# Tuning an antibody Fv against a Fido domain protein

Target, a Fido domain-containing protein from Verrucomicrobiota: MNEPNWITKEECLAFHSMLIAHFGGSDGMRDEGKLDASLNRPKQQLYYEQATLLQLAATYASGIVKSHPFMDGNKRTGLMTCQLFLESNGYLFEASEEEAALQIIALADCRLSDEQLTQWLEANCSKK

Starting Fv: VH: QVQLVQSGAEVKKPGASVKVSCKASGYTKTFPLTSWVRQAPGQGIEWMGWIFPRFGMTNYAQKVQGRVTMTTDRSTSTAYMDLRSLRSDDTAVYYCARPDNNGGKIAPLFIFLDVWGQGTTVTVSS VL: DVVMTQSPLSLPVTLGQPASISCRSSQSLLSSYGYNSQNWFQQRPGQSPRRLIYKASNKSSGVPDRFSGSGSGTDFTLKISRVEAEDVGFYYCMQFNVTSATFGGGTKVEIK

A model of the two together, with the target as the first chain:
């Protein structure tokens, strides 16, 4: 079983900074420890639970969206991190930006579980 | 190794537009941020903006805001910078630059402007 | 806008001797993410710029060990421990705060 290309903290911070520059909002960190935990949780899932790449991607999104490590842009950063993890690991993300945003909003509102997000990713991503 | 090859020199009159291309070879599967800078003859370097095409994001320098459009064509791995309403003080060498893909990973923020194109001379004269 | 001020503007050096270039920013470059968004670039005659240093002190790949960067906040320094003939050219400091990038005016390094 090959090690996936993980999203690093430096990459996630870069994504967040670009999102704030383009869309507006307050930059900066609200809780760095929650960011660290959110980026580490997919690694724990792989090693201890043998999670699929789609499950790991959903965990990236859920961790960032729900724990609010940033001042603003947590939903967009969570979505971007999820999408870039999948694409870096051989998947194409095929849903529209609108459809993906609705899933992330439902996730943030606790109307969608991590398992349900994983199922949605399975239906909306394909291997390259 | 990513290489960036830019379009050839251009001579334009005031009021015209120019579109400079920047084609990547050796491109990996990541979606790189592309930056544009320029350097007037005998002058320092001036940043014009960046485009991150994966999410359609752009950010332009205030001095050129409203006159510049940056786009990409992923099928040809080419970035474009279109500068309109040219003035004589737009005479410069225009460069594109991108992060090095460092083994296929994206780390754009702190390795910004790592790989540079050869430059495109744009001359604006009456 | 962040203003980057370099000194000296011209730096004649003797081969094999050290050289030092200063850069000062009008605002702190220590980001809310804990790093300095300051870089150094080299432009040899007739060539495109080349990044030497990022995040104030990290050498880019392929940059000789004689180059080093230091500083934090508003004051930054590029040092060349022993100048070689190939080091002739212009050197630029640069800041990037995501909404803009600003270069210093440049320092011309030439051999005496």
């Amino acid at each position: 079983m090959n090690e996936p290309n993980w999203i690093t903290k430096e990459e996630c911070l870069a994504f967040h900074s670009m999102l704030i520059a383009h869309f507006g909002g307050s930059d900066g960190m609200r809780d760095e420890g929650k960011l660290d935990a959110s980026l580490n949780r997919p690694k724990q899932q792989l090693y201890y639970e043998q999670a699929t790449l789609l499950q790991l991607a959903a965990t990236y999104a859920s961790g960032i969206v729900k724990s609010h490590p940033f001042m603003d842009g947590n939903k967009r950063t969570g979505l971007m991190t999820c999408q870039l993890f999948l694409e870096s690991n051989g998947y194409l993300f095929e849903a529209s930006e609108e459809e993906a945003a609705l899933q992330i909003i439902a996730l943030a509102d606790c109307r969608l579980s991590d398992e349900q997000l994983t199922q949605w990713l399975e239906a909306n991503c394909s291997k390259k | 190794q990513v290489q960036l090859v830019q379009s050839g020199a251009e001579v334009k009159k005031p009021g015209a537009s120019v579109k400079v291309s920047c084609k990547a070879s050796g491109y990996t599967k990541t979606f790189p941020l592309t930056s544009w800078v320029r350097q007037a003859p005998g002058q320092g370097i001036e940043w014009m903006g960046w485009i991150f095409p994966r999410f359609g994001m752009t950010n332009y320098a205030q001095k050129v805001q409203g006159r510049v459009t940056m786009t990409t064509d992923r099928s040809t791995s080419t970035a474009y910078m279109d500068l309109r309403s040219l003035r004589s003080d737009d005479t410069a060498v225009y460069y594109c630059a991108r992060p090095d893909n460092n083994g296929g990973k994206i780390a754009p923020l702190f390795i910004f402007l790592d790989v540079w194109g050869q430059g495109t001379t744009v001359t604006v004269s009456s | 806008d962040v203003v980057m001020t370099q000194s000296p503007l011209s730096l004649p050096v003797t081969l094999g001797q050290p050289a030092s270039i200063s850069c000062r920013s009008s605002q702190s470059l220590l980001s809310s993410y804990g790093y300095n968004s300051q870089n150094w670039f080299q432009q040899r005659p007739g060539q495109s710029p080349r990044r030497l240093i990022y995040k104030a002190s990290n050498k880019s790949s392929g940059v000789p060990d004689r180059f080093s960067g230091s500083g934090s906040g508003t004051d930054f320094t590029l040092k060349i421990s022993r100048v070689e003939a190939e080091d002739v050219g212009f050197y630029y400091c640069m800041q990037f705060n995501v909404t803009s990038a600003t270069f210093g005016g440049g320092t011309k390094v030439e051999i005496k």

The site was mostly helical, with nonpolar residues such as A14, M18, M80 and L84 alongside acidic E10, E11 and E87. Antibody residues carry H: or L: for the heavy or light chain, numbered sequentially along each; target residues have no prefix.

Every structure and binding outcome here was computed, and none was measured. Each mutant was built from the incumbent, the best design so far, and compared with it.

## The heavy-chain loops

The first mutant combined T to N at position H:58 with K to L at position H:105. The threonine's backbone had hydrogen-bonded to H22, while the lysine only grazed N5 and E11. The pair scored level with the incumbent and was not kept. H:N58 preserved the bond, which needs no particular side chain, and H:L105 merely brushed N5.

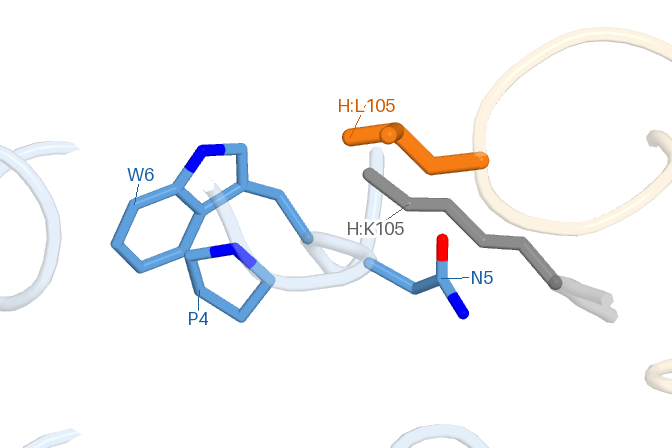
K to L at H:105 near P4, N5 and W6, with the old binder laid onto the new pose (old side chain gray, new orange, target blue). These views use one predicted model apiece and draw its polar contacts as dashes; some don't hold up in repeat predictions, and the text doesn't count them.

Next came F to W at position H:52 and L to W at position H:109. The phenylalanine had rested on M18 and M80, the leucine on A14. This mutant outperformed the incumbent in silico and replaced it. H:W52 added F15 and L84 to its contacts, H:W109 stayed on A14, and H:F112 reached M18. The larger ring at H:52 plausibly covered more nonpolar surface, although neither mutation was tested alone.

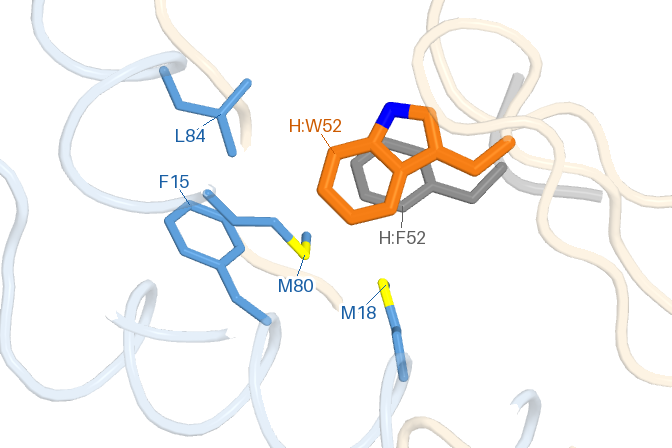
F to W at H:52, with F15, M18, M80 and L84.

F to V at position H:55 was paired with P to K at position H:108. H:F55 had lain against M80 and L84, whereas the proline had no stable partner. The result scored far below the incumbent. No reliable pose emerged, so contacts cannot explain the drop.

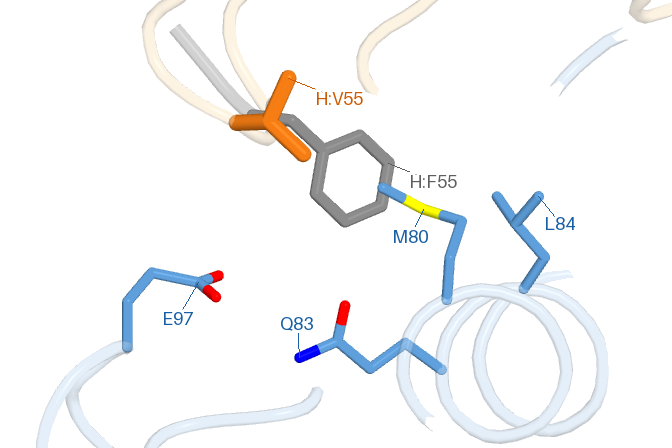
F to V at H:55, with M80, Q83, L84 and E97.

F to V at position H:55 returned, now with R to V at position H:54, altering both the ring on M80 and L84 and a salt bridge to E87. These mutations were expected to hurt binding. H:V54 touched L84 and E87, H:V55 retained only M80, and H:M57 and H:T58 lost contacts. Small valines probably could replace neither the charge pair nor the ring's reach.

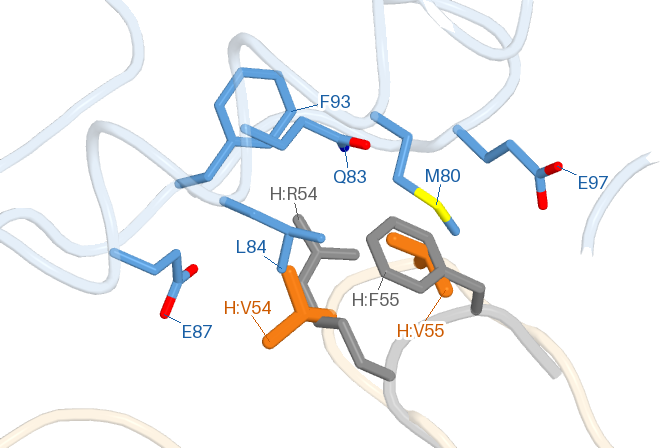
R to V at H:54 and F to V at H:55, with M80, L84, E87 and E97.

Another mutant took F to D at position H:55, the residue on M80 and L84, and P to V at position H:108, which lacked a steady contact. It underperformed badly in silico. H:V108 met E10 and E11, but H:D55 sat near the like-charged E97. Repulsion and lost nonpolar packing were likely contributors.

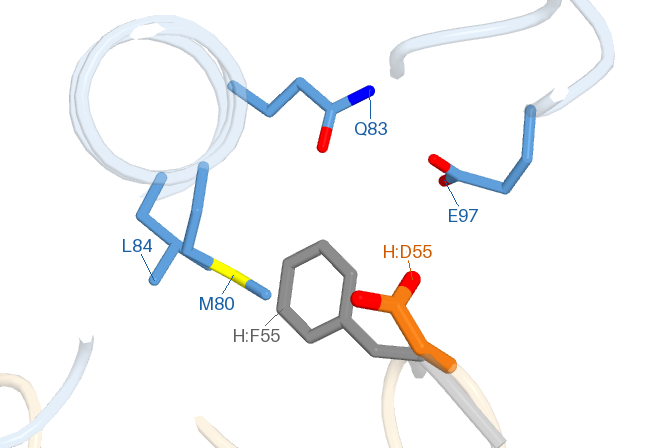
F to D at H:55, with M80, Q83, L84 and E97.

P to D at position H:108 then changed that unengaged proline alone. The mutant scored above the incumbent and took its place. The aspartate made no lasting contact either, but H:F110 settled onto A14, F15 and M18 as H:W109 left A14. The benefit was probably indirect, through a rearrangement of CDR-H3.

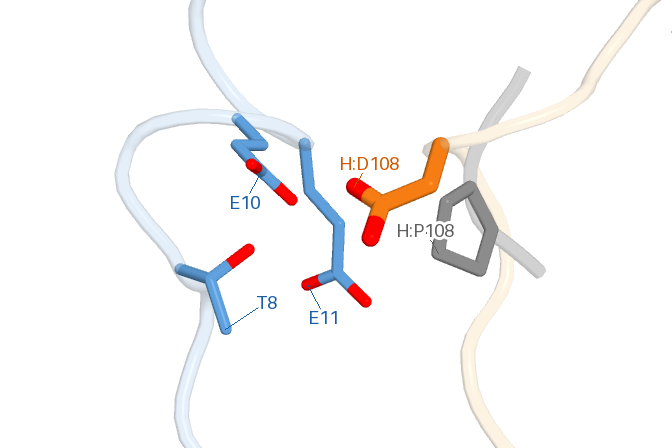
P to D at H:108, with T8, E10 and E11.

M to I at position H:57 altered a side chain spanning M18, L19, H22, F23 and M80. The predicted effect was negligible, and the incumbent stayed. Isoleucine held M18, H22 and F23, suggesting that the methionine's longer reach was dispensable.

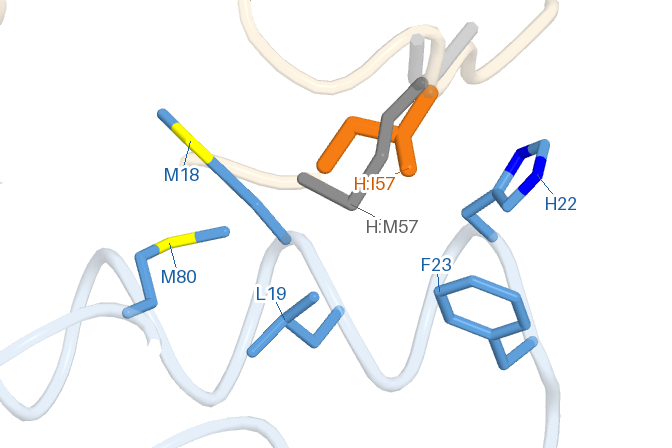
M to I at H:57, with M18, L19, H22, F23 and M80.

## Both chains along the A14 to A21 helix

L to I at position H:33 accompanied V to W at position L:98. The leucine had touched M18, and the valine A14, S17 and M18. Together they scored below the incumbent. The pose shifted: L:W98 lay on S17, M18 and A21, H:I33 and H:W50 lost M18, and H:T58 lost its bond to H22. The bulky tryptophan may have displaced the helix, though isoleucine's different branching could also have mattered.

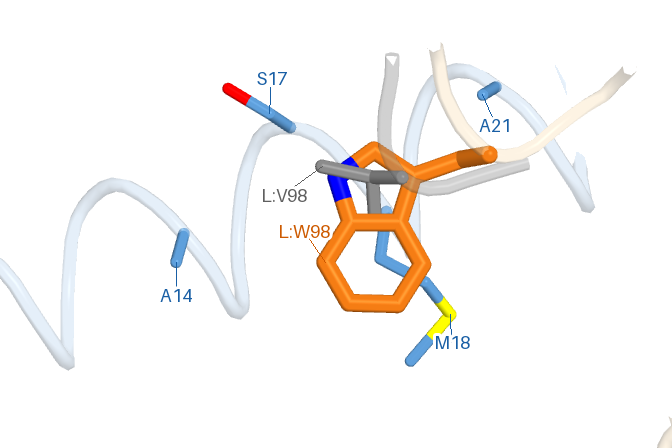
V to W at L:98 near A14, S17, M18 and A21, with the old binder laid onto the new pose.

I to E at position H:106 came with T to I at position L:99. The original residues had contacted L84 and S88, and S17 and A21, respectively. The combination was expected to hurt binding severely. In a shifted pose, H:E106 found no stable partner, L:I99 kept only A21, H:F110 left A14 and M18, and H:R54 lost a salt bridge to E97. A carboxylate presumably suited the surface around L84 poorly, but the mutations were not separated.

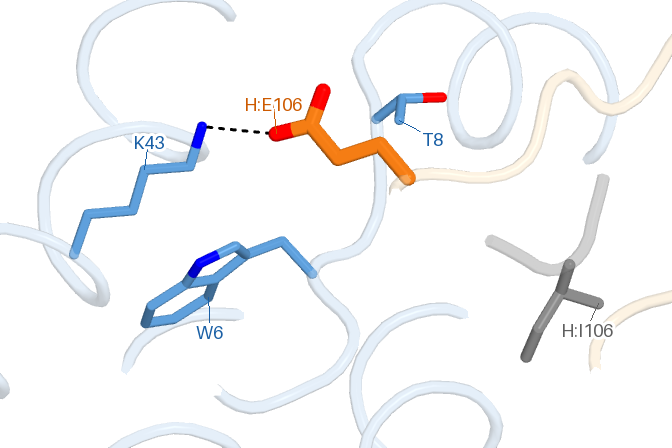
I to E at H:106 near W6, T8 and K43, with the old binder laid onto the new pose.

## CDR-H2 and CDR-H3 together

F to L at position H:55 changed the ring on M80 and L84, while D to E at position H:108 lengthened a residue with no steady partner. This mutant fell far below the incumbent in silico. H:L55 reached only M80, H:E108 remained unengaged, and H:R54 moved from E97 to F93. Every mutant lacking H:F55 had underperformed, which pointed to the ring's importance, although each carried a second mutation.

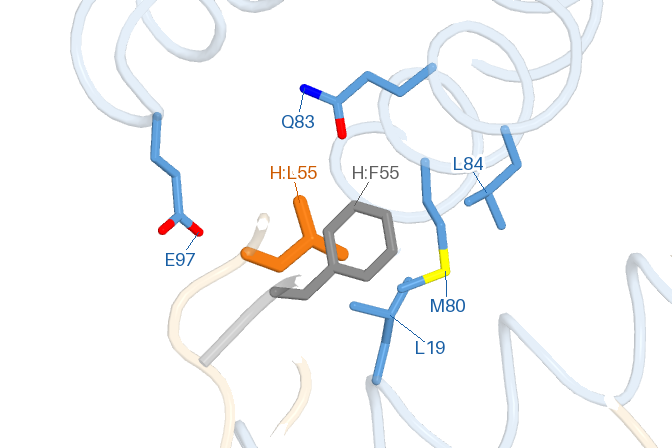
F to L at H:55, with L19, M80, Q83, L84 and E97.

N to R at position H:59 was tried with D to L at position H:108. The asparagine had skimmed A21, and the aspartate had no firm contact. The mutant scored below the incumbent. H:R59 hydrogen-bonded to the A21 backbone and H:L108 grazed A14, contacts that did not explain the decline. Losing the aspartate's influence on the loop was one possibility.

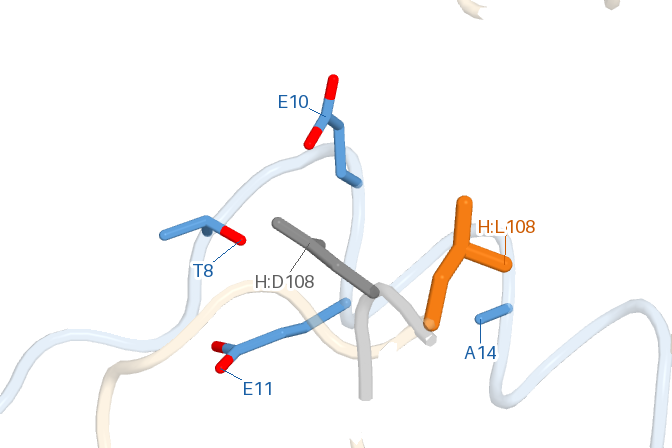
D to L at H:108, with T8, E10, E11 and A14.

## CDR-L1 and the rest of the site

S to L at position L:32 replaced a serine with no consistent target contact. It made no appreciable difference in silico and was dropped. The leucine was equally unengaged, so it probably had little surface to bury.

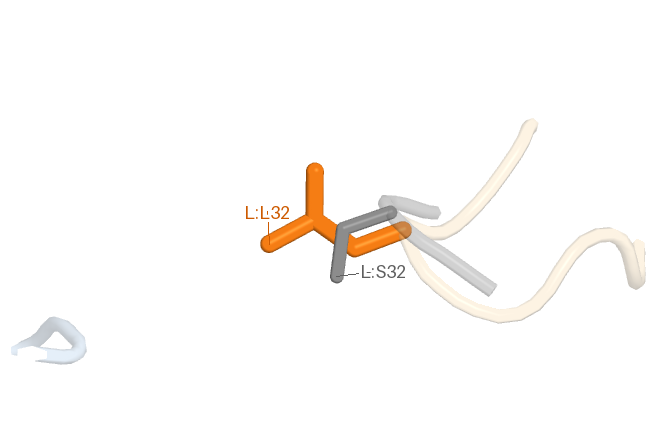
S to L at L:32, with no target residue close enough to draw.

Y to N at position L:35 and K to R at position L:55 both concerned E10, which the tyrosine had leaned on and the lysine had salt-bridged. The mutant tied with the incumbent, which remained. L:N35 hydrogen-bonded to E10, L:R55 disengaged, and H:F110 lost M18. The new bond may have offset those losses.

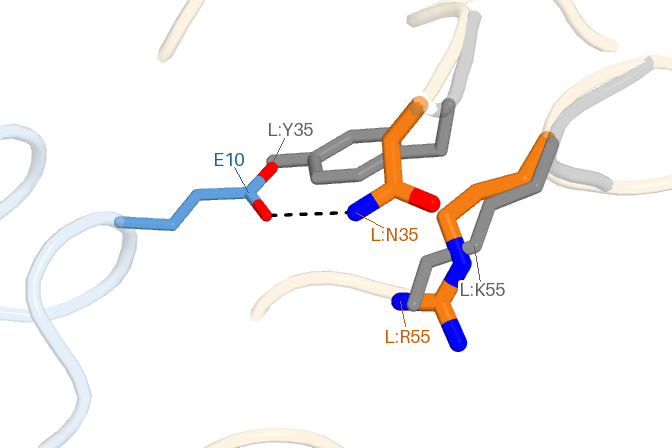
Y to N at L:35 and K to R at L:55 near E10, with the old binder laid onto the new pose.

M to I at position H:57 was then combined with Y to L at position L:35. The methionine had covered M18, L19, H22, F23 and M80, and the tyrosine had touched E10. The pair was expected to help binding and became the incumbent. H:I57 again held M18, H22 and F23, while L:L35 packed against A14, a natural nonpolar partner. Since H:I57 alone had been neutral, the gain likely came from L:L35, by itself or in concert with it.

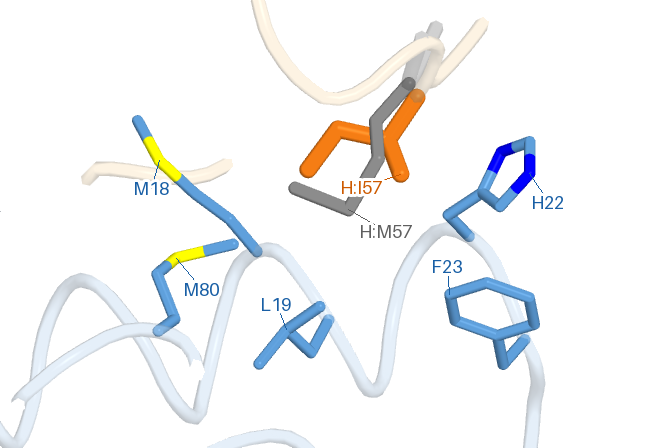
M to I at H:57, with M18, L19, H22, F23 and M80.

## The interface as a whole

That mutant was the best overall, carrying H:W52, H:I57, H:D108, H:W109 and L:L35. It scored far above the starting Fv, with a confidently predicted interface.

Final Fv: VH: QVQLVQSGAEVKKPGASVKVSCKASGYTKTFPLTSWVRQAPGQGIEWMGWIWPRFGITNYAQKVQGRVTMTTDRSTSTAYMDLRSLRSDDTAVYYCARPDNNGGKIADWFIFLDVWGQGTTVTVSS VL: DVVMTQSPLSLPVTLGQPASISCRSSQSLLSSYGLNSQNWFQQRPGQSPRRLIYKASNKSSGVPDRFSGSGSGTDFTLKISRVEAEDVGFYYCMQFNVTSATFGGGTKVEIK

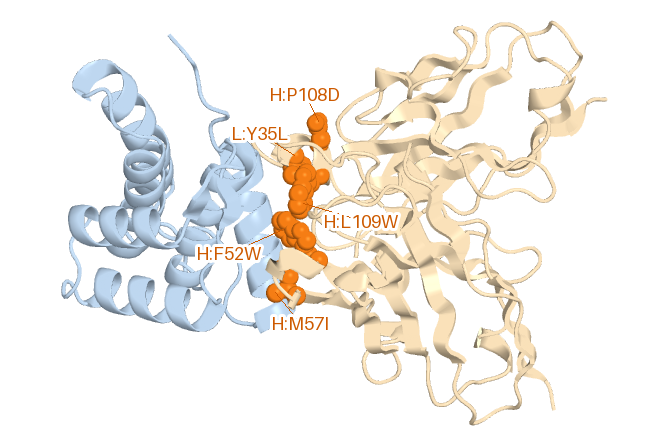
The final complex, target pale blue and binder pale orange, with side chains that differ from the start as orange spheres.

The predictions favored nonpolar coverage of A14, F15, M18, M80 and L84. Aromatic rings at H:50, H:52, H:55 and H:110 supplied much of it, supported by aliphatic side chains at H:33, H:57, H:106, L:35 and L:98. At the rim, H:R54 paired with E87 and E97, and H:T58 hydrogen-bonded to H22. Aspartate was preferred at H:108, apparently for loop shape.

On the evidence of paired mutations, the predictions argued against smaller or acidic residues at H:55, an acid at H:106 and a bulky ring at L:98. Adding leucine where the target was largely out of reach, as at L:32, brought no predicted benefit.